# Side-chain swaps in a minibinder for a HEAT repeat protein

How does a small protein hold on to a surface crowded with arginine, lysine and histidine? Charged and polar groups are comfortable in water, so a binder that covers them must replace the interactions they lose. Our target, a HEAT repeat domain-containing protein, presents such a surface, interspersed with nonpolar side chains. All structures and binding outcomes here come from computational prediction, not from experiment.

Target sequence: MSCATSEAALVALDQIDRDHYADRLEAVLSDDHHAARRNALISLFKLRGEDVLDDAIGLAADPSDRVRKWAAHVLGGIDDDRARTTLEGLAMSDDSDIVALTARHARSVDPDRFRRRFAGALEEGDTLLPGEDLLNRQPTL

Starting binder sequence: SEEEFDRILKKMRKKAKENMKELGIEGLKNIDVSLYVEGGKMLVTVDLDPKEYSKEDMKKINKLKKLMKKTLKKLAQ

Here is the predicted structure of the unmutated complex.
């Protein structure tokens, strides 16, 4: 058995670990606390990119304007017609000024550049995403 | 321009970090500092749920809000 088999096994284990983390974050999207829901979405976007589209659309209807604000941020980084339609609805109709502002801004920026703005803050050693902190402080969630 | 926005955004994030450290609130969680364009002008927000913080910390957070707005006016002139 060669080293290639051992390398394939290590890649598979890393993928399983990331999938388990993502599954835990998916469960947190329905947590009672709005900060946990928001942070889980942000962390999922980092892990899965545009694959969080359905989650972000769902959270754009969240009762918390902080969650809806970050759903708009995430949707702004996804190049997809449903993301753009959802952003339009938030910009026109959301009762929170900050959500509507965020949605208008997200609609005005190319999704790839908007996404890099989000990622750039993380790469410069800015604060650890609160979603990871919440998961660490809430081991059962 | 998009490049100007990106440069100001980078400086605002750095200044937010510095201001939070100086105010002794760098350990607080769930505070969002965001930069927007509205009507051709840049706006900065500091977004949070005030129920999650003590009165003492809210005083410092309100000072952070004022400092971030002042910094943006200086950078965007």
């Amino acid at each position: 058995m060669s080293c290639a088999t051992s390398e394939a096994a290590l890649v598979a284990l890393d993928q399983i670990d990331r999938d388990h983390y993502a599954d835990r974050l998916e469960a947190v999207l329905s947590d009672d606390h709005h900060a946990a829901r928001r942070n889980a979405l942000i962390s999922l976007f980092k892990l899965r990119g545009e694959d969080v589209l359905d989650d972000a659309i769902g959270l754009a209807a969240d009762p918390s304007d902080r969650v809806r604000k970050w759903a708009a941020h995430v949707l702004g980084g996804i190049d997809d017609d449903r993301a753009r339609t959802t952003l339009e609805g938030l910009a026109m109709s959301d009762d929170s000024d900050i959500v509507a502002l965020t949605a208008r801004h997200a609609r005005s920026v190319d999704p790839d550049r908007f996404r890099r703005r989000f990622a750039g803050a993380l790469e410069e050693g800015d604060t650890l995403l609160p979603g990871e902190d919440l998961l660490n402080r809430q081991p059962t969630l | 321009s998009e490049e100007e926005f990106d440069r100001i955004l980078k400086k605002m994030r750095k200044k937010a970090k510095e201001n939070m450290k100086e105010l002794g609130i760098e350990g607080l969680k769930n505070i969002d500092v965001s930069l927007y364009v509205e009507g051709g002008k840049m706006l900065v927000t500091v977004d949070l749920d005030p129920k999650e913080y003590s009165k003492e910390d809210m005083k410092k957070i309100n000072k952070l809000k004022k400092l971030m707005k002042k910094t943006l006016k200086k950078l965007a002139q």

The 77-residue binder meets the target with its first helix, two strands and neighboring loops. Each candidate carries one or two swaps and is compared with the template, the best design so far.

## Aspartate 49 to asparagine

Following the swap of aspartate 49 to asparagine, the complex is predicted to be less stable. In the template, this loop aspartate rests against the target's Arg66. Asparagine keeps the shape but drops the charge, which may matter beside an arginine. The candidate cannot be placed reliably on the target, so that explanation is tentative.

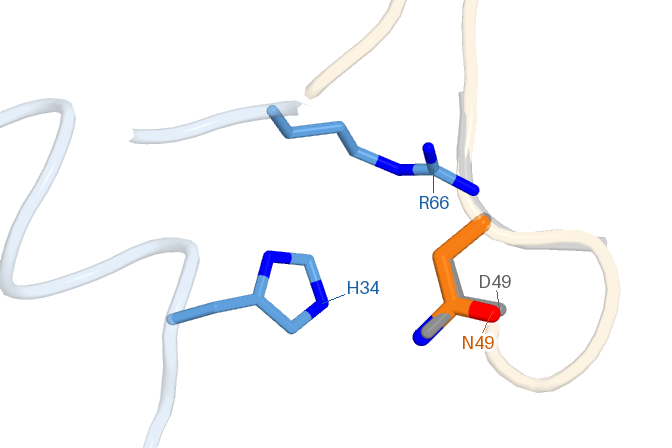
Aspartate 49 to asparagine, overlaid on the template's pose near His34 and Arg66, with the old side chain gray, the new one orange and target residues blue. Here and below, any dashes link polar atoms that lie close in one sampled model; the text follows the consensus of the predictions, so the two can differ.

## Glutamate 38 to aspartate, leucine 43 to isoleucine

This variant is thought to leave the binder better able to bind, and it becomes the template. Both strand positions still touch the target's Leu101, and the shorter acid keeps the salt bridge to its Arg104. The pose shifts: the target's Arg66 trades contacts with binder Leu48 and Asp49 for bonds to Asn30 and Asp32. The gain may come from this reseating, but neither swap can be credited alone.

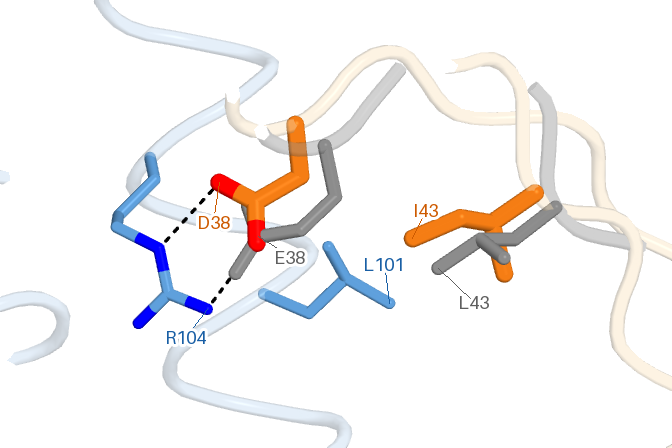
Glutamate 38 to aspartate and leucine 43 to isoleucine, with target Leu101 and Arg104.

## Leucine 28 to isoleucine, glutamate 52 to lysine

With these two loop swaps, the binder is expected to bind far more weakly than the template. Position 28 has no lasting target contact in either form. Glu52 hydrogen-bonds to the target's His34, and lysine loses that bond. Reversing a charge near a basic surface is the likelier cause, though an effect of Ile28 on the loop remains possible.

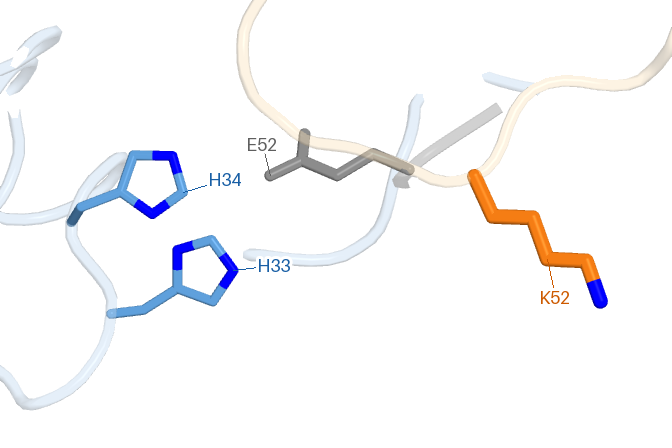
Glutamate 52 to lysine, with target His33 and His34.

## Tyrosine 36 to phenylalanine, valine 37 to leucine

Against the template, this pair of first-strand swaps likely loses on binding. Tyr36 lies against the target's His73, Ile98, Leu101, Thr102 and His105. Phenylalanine keeps those contacts but lacks the hydroxyl that hydrogen-bonds to Thr102. Next door, Leu37 exchanges valine's packing against His105 for a backbone hydrogen bond. The missing hydroxyl plausibly matters, but it is not tested separately.

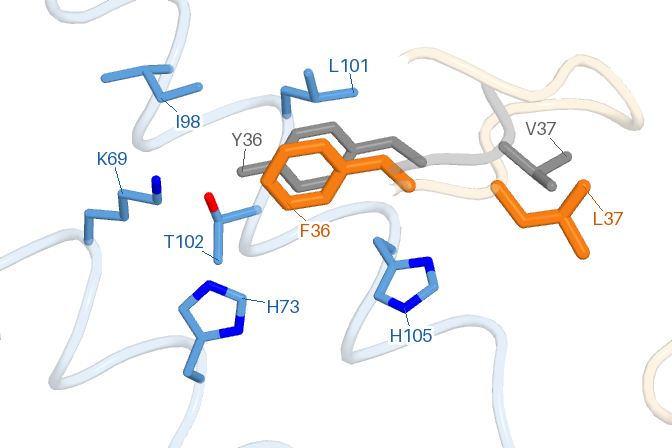
Tyrosine 36 to phenylalanine and valine 37 to leucine, with target Lys69, His73, Ile98, Leu101, Thr102 and His105.

## Tyrosine 36 to isoleucine

After tyrosine 36 changes to isoleucine, the modelled complex is much less stable. The shorter, branched side chain still reaches the target's Leu101 and His105, but loses His73, Ile98 and Thr102. Nearby salt bridges from binder Asp32 and Asp47 also break as the pose moves. Together with the phenylalanine candidate, this suggests that the patch needs the reach of an aromatic ring, beyond mere hydrophobicity.

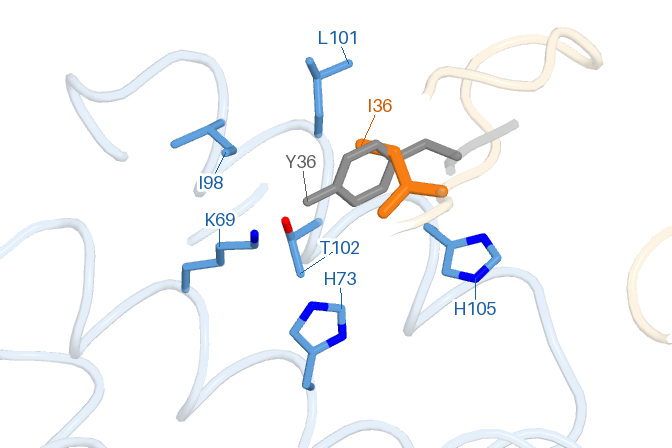
Tyrosine 36 to isoleucine, with target Lys69, His73, Ile98, Leu101, Thr102 and His105.

## Isoleucine 31 to threonine, valine 33 to alanine

These swaps are predicted to leave the binder far less able to bind. Val33 sits against the target's terminal Leu141 and shares a backbone hydrogen bond with it, whereas alanine only grazes Leu128. Position 31 is marginal both before and after. Alanine favors strands less than valine does, so it may loosen this segment, where binder Asn30 and Asp32 both lose bonds to the target's Arg66.

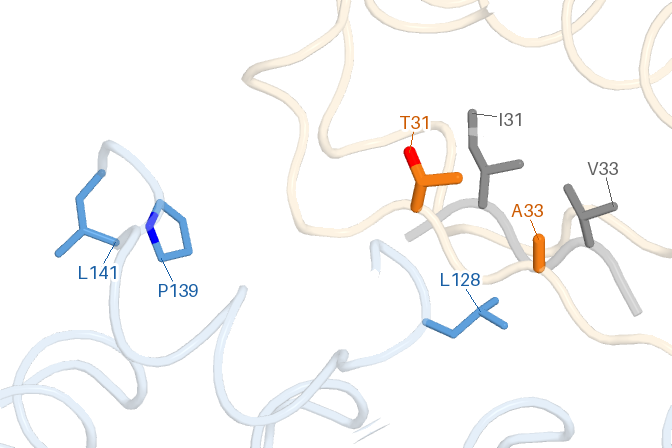
Valine 33 to alanine and isoleucine 31 to threonine, with target Leu128, Pro139 and Leu141.

## Aspartate 38 to glycine, aspartate 47 to asparagine

The binder carrying both swaps is computed to bind much more weakly than the template. Asp38 normally pairs with the target's Arg104, and Asp47 with its Lys69. Neither replacement is charged, and glycine can also destabilize a strand. No dependable pose emerges, so the new contacts are unknown and the loss cannot be divided between the swaps.

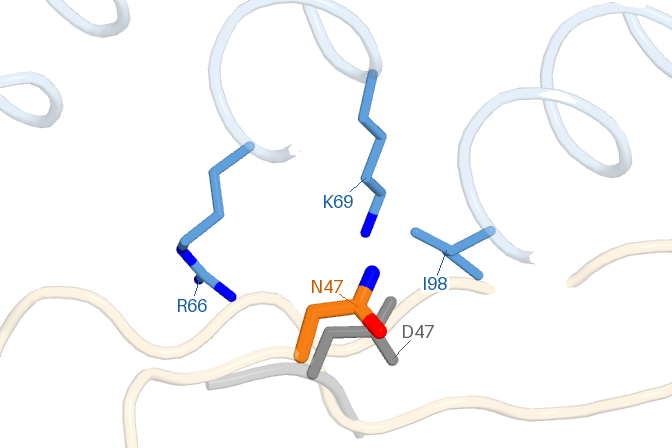
Aspartate 47 to asparagine, overlaid on the template's pose near target Arg66, Lys69 and Ile98.

## Serine 34 to aspartate

Compared with the template, serine 34 to aspartate likely wins on binding, and it is carried forward. The first-strand serine hydrogen-bonds to the target's Lys69, while aspartate forms a salt bridge, adding charge attraction at similar reach. In the adjusted pose, binder Asp47 also pairs with the target's Arg66, although Tyr36 slips off Ile98. Better charge matching probably explains the gain.

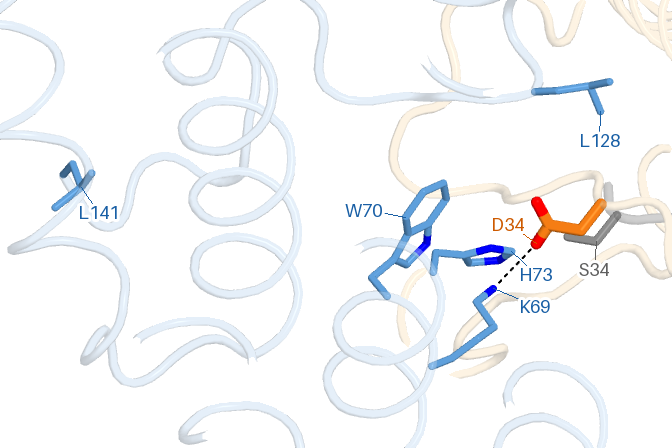
Serine 34 to aspartate, with target Lys69, Trp70, His73, Leu128 and Leu141.

## Phenylalanine 5 to methionine, aspartate 38 to methionine

Following these two swaps, the complex is predicted to be far less stable. Phe5, on the first helix, touches the target's His105 and Arg117, but Met5 keeps only His105. Met38 stays against the target's Leu101 without the salt bridge to Arg104. Binder Glu2, Leu9 and Arg13 also lose contacts with Arg117. Two separate regions suffer, and either could account for the result.

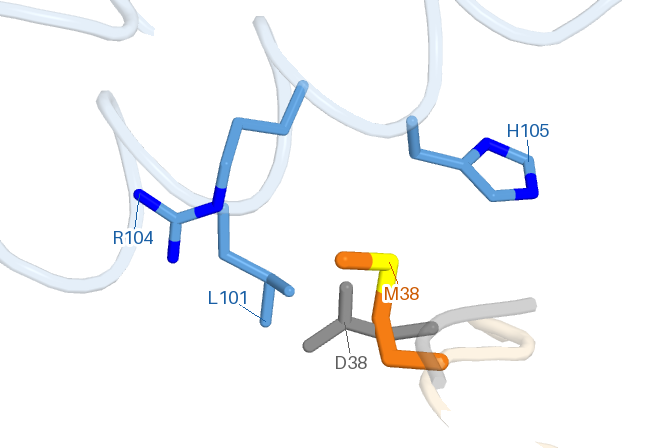
Aspartate 38 to methionine, with target Leu101, Arg104 and His105.

## Aspartate 6 to leucine, valine 33 to alanine

This variant is thought to leave the binder less able to bind. Asp6, on the helix, forms salt bridges with the target's Arg113 and Arg117. Leucine can lean on Arg117 but cannot balance either charge. Ala33 loses valine's light touch on the target's Leu128. The lost salt bridges are a reasonable suspect, though Ala33 appears in an earlier unfavorable candidate too.

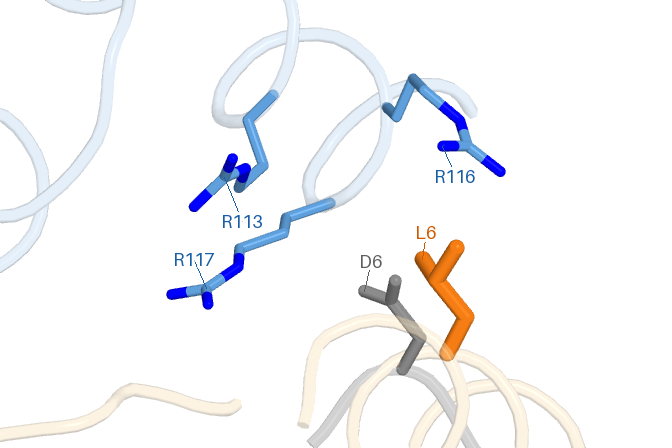
Aspartate 6 to leucine, with target Arg113, Arg116 and Arg117.

## Aspartate 32 to tyrosine

With aspartate 32 changed to tyrosine, the binder is expected to bind far more weakly. This first-strand aspartate bridges the target's Arg38, Arg66 and Lys69 and hydrogen-bonds to Trp70. Tyrosine lies against Arg38 and Trp70 and finds a hydrogen bond to Asn39, but makes no salt bridges. A large neutral ring seems a poor substitute for a compact acid amid positive charges.

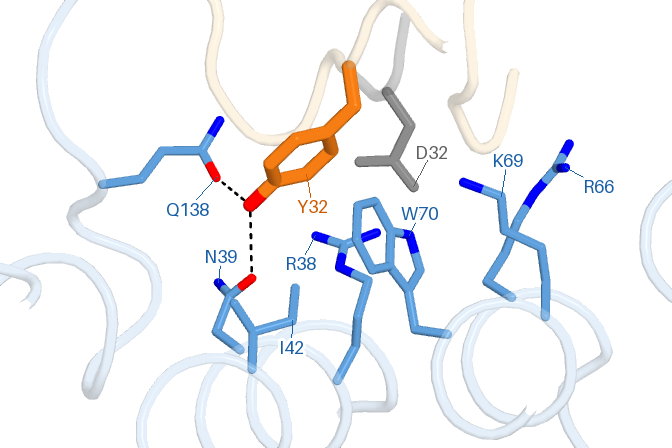
Aspartate 32 to tyrosine, with target Arg38, Asn39, Ile42, Arg66, Lys69, Trp70 and Gln138.

## Phenylalanine 5 to methionine

Against the template, phenylalanine 5 to methionine alone likely loses on binding by a wide margin. Methionine leaves the target's His105 and only brushes Arg117, while binder Glu2, Asp6 and Arg13 each lose polar contacts. A flat ring against histidine and arginine may steady the helix in a way that a flexible chain cannot. This swap could also explain the earlier double-methionine result, leaving the cost of Met38 unknown.

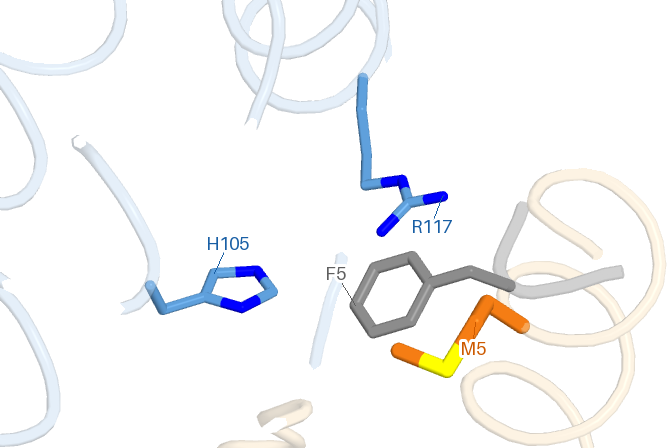
Phenylalanine 5 to methionine, with target His105 and Arg117.

## Glutamate 26 to aspartate, leucine 48 to valine

After these two loop swaps, the modelled complex is more stable, and this candidate becomes the template. Asp26 just reaches the target's Gln138, and Val48 skims Arg66 as leucine does. Such faint contacts do not explain the gain. It may be indirect, since binder Arg13, Lys29 and Asn30 newly engage Leu141, Asn136 and Leu135, respectively, at the target's C-terminal end.

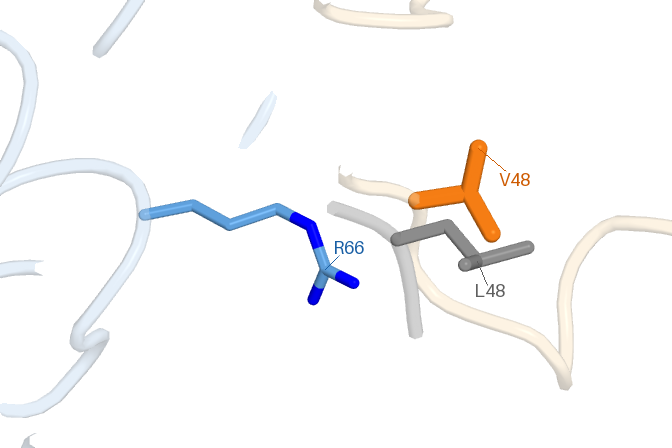
Leucine 48 to valine, with target Arg66.

## Aspartate 6 to tryptophan, aspartate 38 to tryptophan

The double-tryptophan variant is predicted to be far less able to bind. Trp6 contacts the target's Phe114 and Arg117, and Trp38 its Leu101 and Arg104, but both positions give up their salt bridges. The pose shifts, and binder Phe5, Leu9 and Arg13 lose their hold on Arg117. Added bulk apparently fails to make up for lost charge pairing.

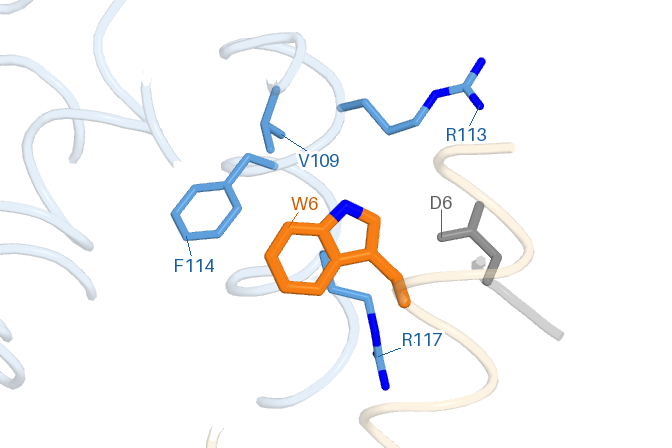
Aspartate 6 to tryptophan, with target Val109, Arg113, Phe114 and Arg117.

## Phenylalanine 5 to alanine, leucine 9 to phenylalanine

With this pair of helix swaps, the binder is computed to bind about as strongly as the template, which stays unchanged. Ala5 hardly reaches the target's Arg117. One turn along, however, Phe9 contacts both His105 and Arg117, where leucine touches only Arg117. The new ring appears to take over the old one's job. This fits the Met5 candidates, which have no replacement ring.

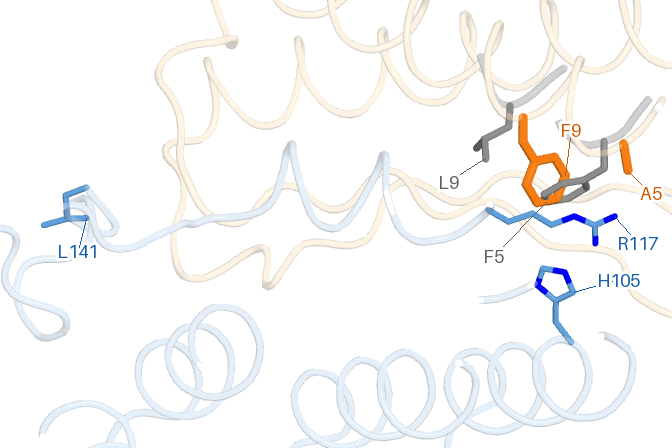
Leucine 9 to phenylalanine and phenylalanine 5 to alanine, with target His105, Arg117 and Leu141.

## Arginine 13 to methionine, valine 48 to leucine

Set against the template, these swaps likely lose on binding. Arg13, on the helix, hydrogen-bonds to the backbone of the target's Arg117 and Leu141. Methionine cannot donate those bonds and settles against Leu128 instead. Leu48 still only skims the target's Arg66, but it undoes half of a favorable pair, so the loss cannot be assigned to Met13 alone.

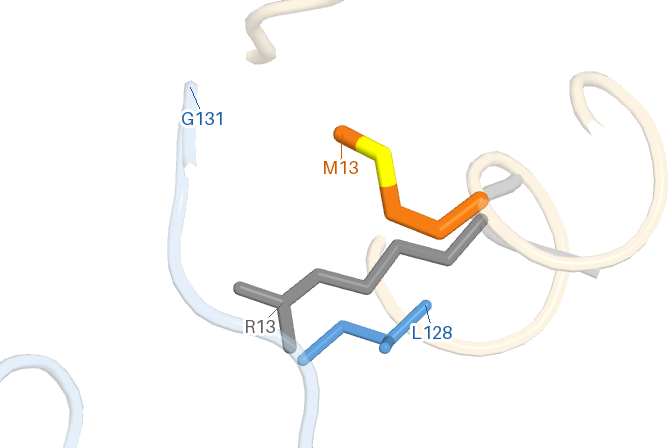
Arginine 13 to methionine, with the old binder overlaid on the new pose near target Leu128 and Gly131.

## Aspartate 34 to alanine

Following the swap of aspartate 34 to alanine, the complex is predicted to be much less stable. The salt bridge to the target's Lys69 disappears, and alanine finds no lasting partner. Binder Arg13 and Asn30 also lose contacts with the target's C-terminal end. Across the three residues tried here, the results suggest that a hydrogen bond to Lys69 is useful and an ion pair more so.

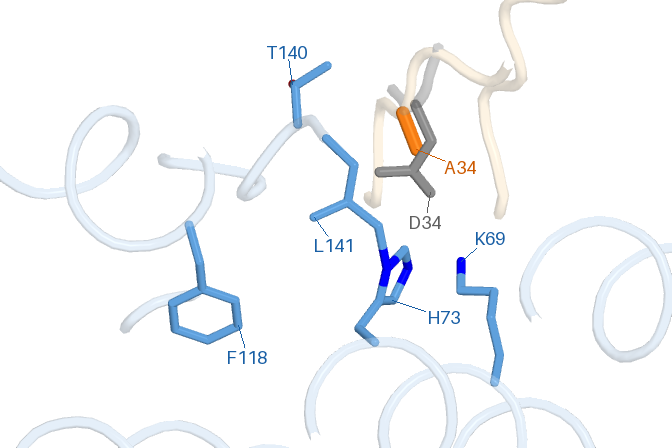
Aspartate 34 to alanine, with target Lys69, His73, Phe118, Thr140 and Leu141.

## Glutamate 2 to alanine, leucine 35 to methionine

These swaps are thought to leave the binder far less able to bind. Glu2, at the start of the helix, lies against the target's Arg113 and forms a salt bridge with Arg117, while strand residue Leu35 only grazes His105. Losing the acid may unseat the helix, or Met35 may disturb the fold. With no trustworthy pose for this candidate, both remain conjecture.

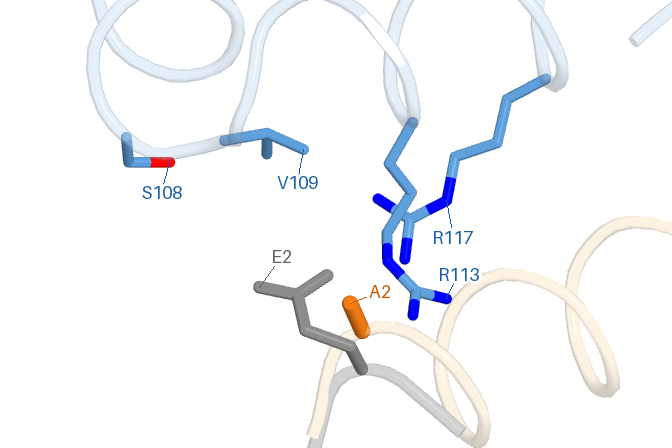
Glutamate 2 to alanine, overlaid on the template's pose near target Ser108, Val109, Arg113 and Arg117.

## What the target asks of a binder

The best design combines glutamate 38 to aspartate, leucine 43 to isoleucine, serine 34 to aspartate, glutamate 26 to aspartate and leucine 48 to valine. It is predicted to bind far better than the starting design, with a confidently modelled interface.

Final binder sequence: SEEEFDRILKKMRKKAKENMKELGIDGLKNIDVDLYVDGGKMIVTVDVDPKEYSKEDMKKINKLKKLMKKTLKKLAQ

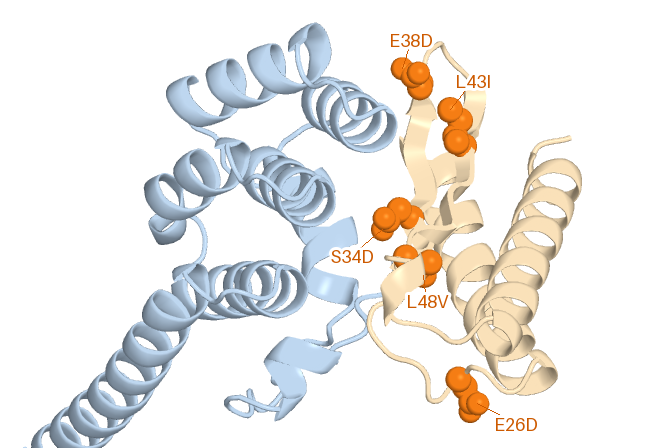
The final complex, with the target pale blue, the binder pale orange and side chains that differ from the start as orange spheres.

The predictions favor acids facing the target's basic residues. The clearest cases are binder Asp32, amid the target's Arg38, Arg66 and Lys69, and binder Asp34, paired with Lys69. Asp49 is also preferred to its neutral amide. Support for Glu2, Asp6, Asp38, Asp47 and Glu52 is less direct, as it comes from paired swaps. The same holds for binder Arg13, a positive residue that appears useful for bonding to the target's backbone.

They also favor aromatic rings in two places: Tyr36 against the target's His73, Leu101, Thr102 and His105, and a phenylalanine at binder position 5, or alternatively 9, against the target's His105 and Arg117. On this computed evidence, avoid trading interface acids for neutral, bulky or positive side chains, and avoid removing either ring without supplying another in its place.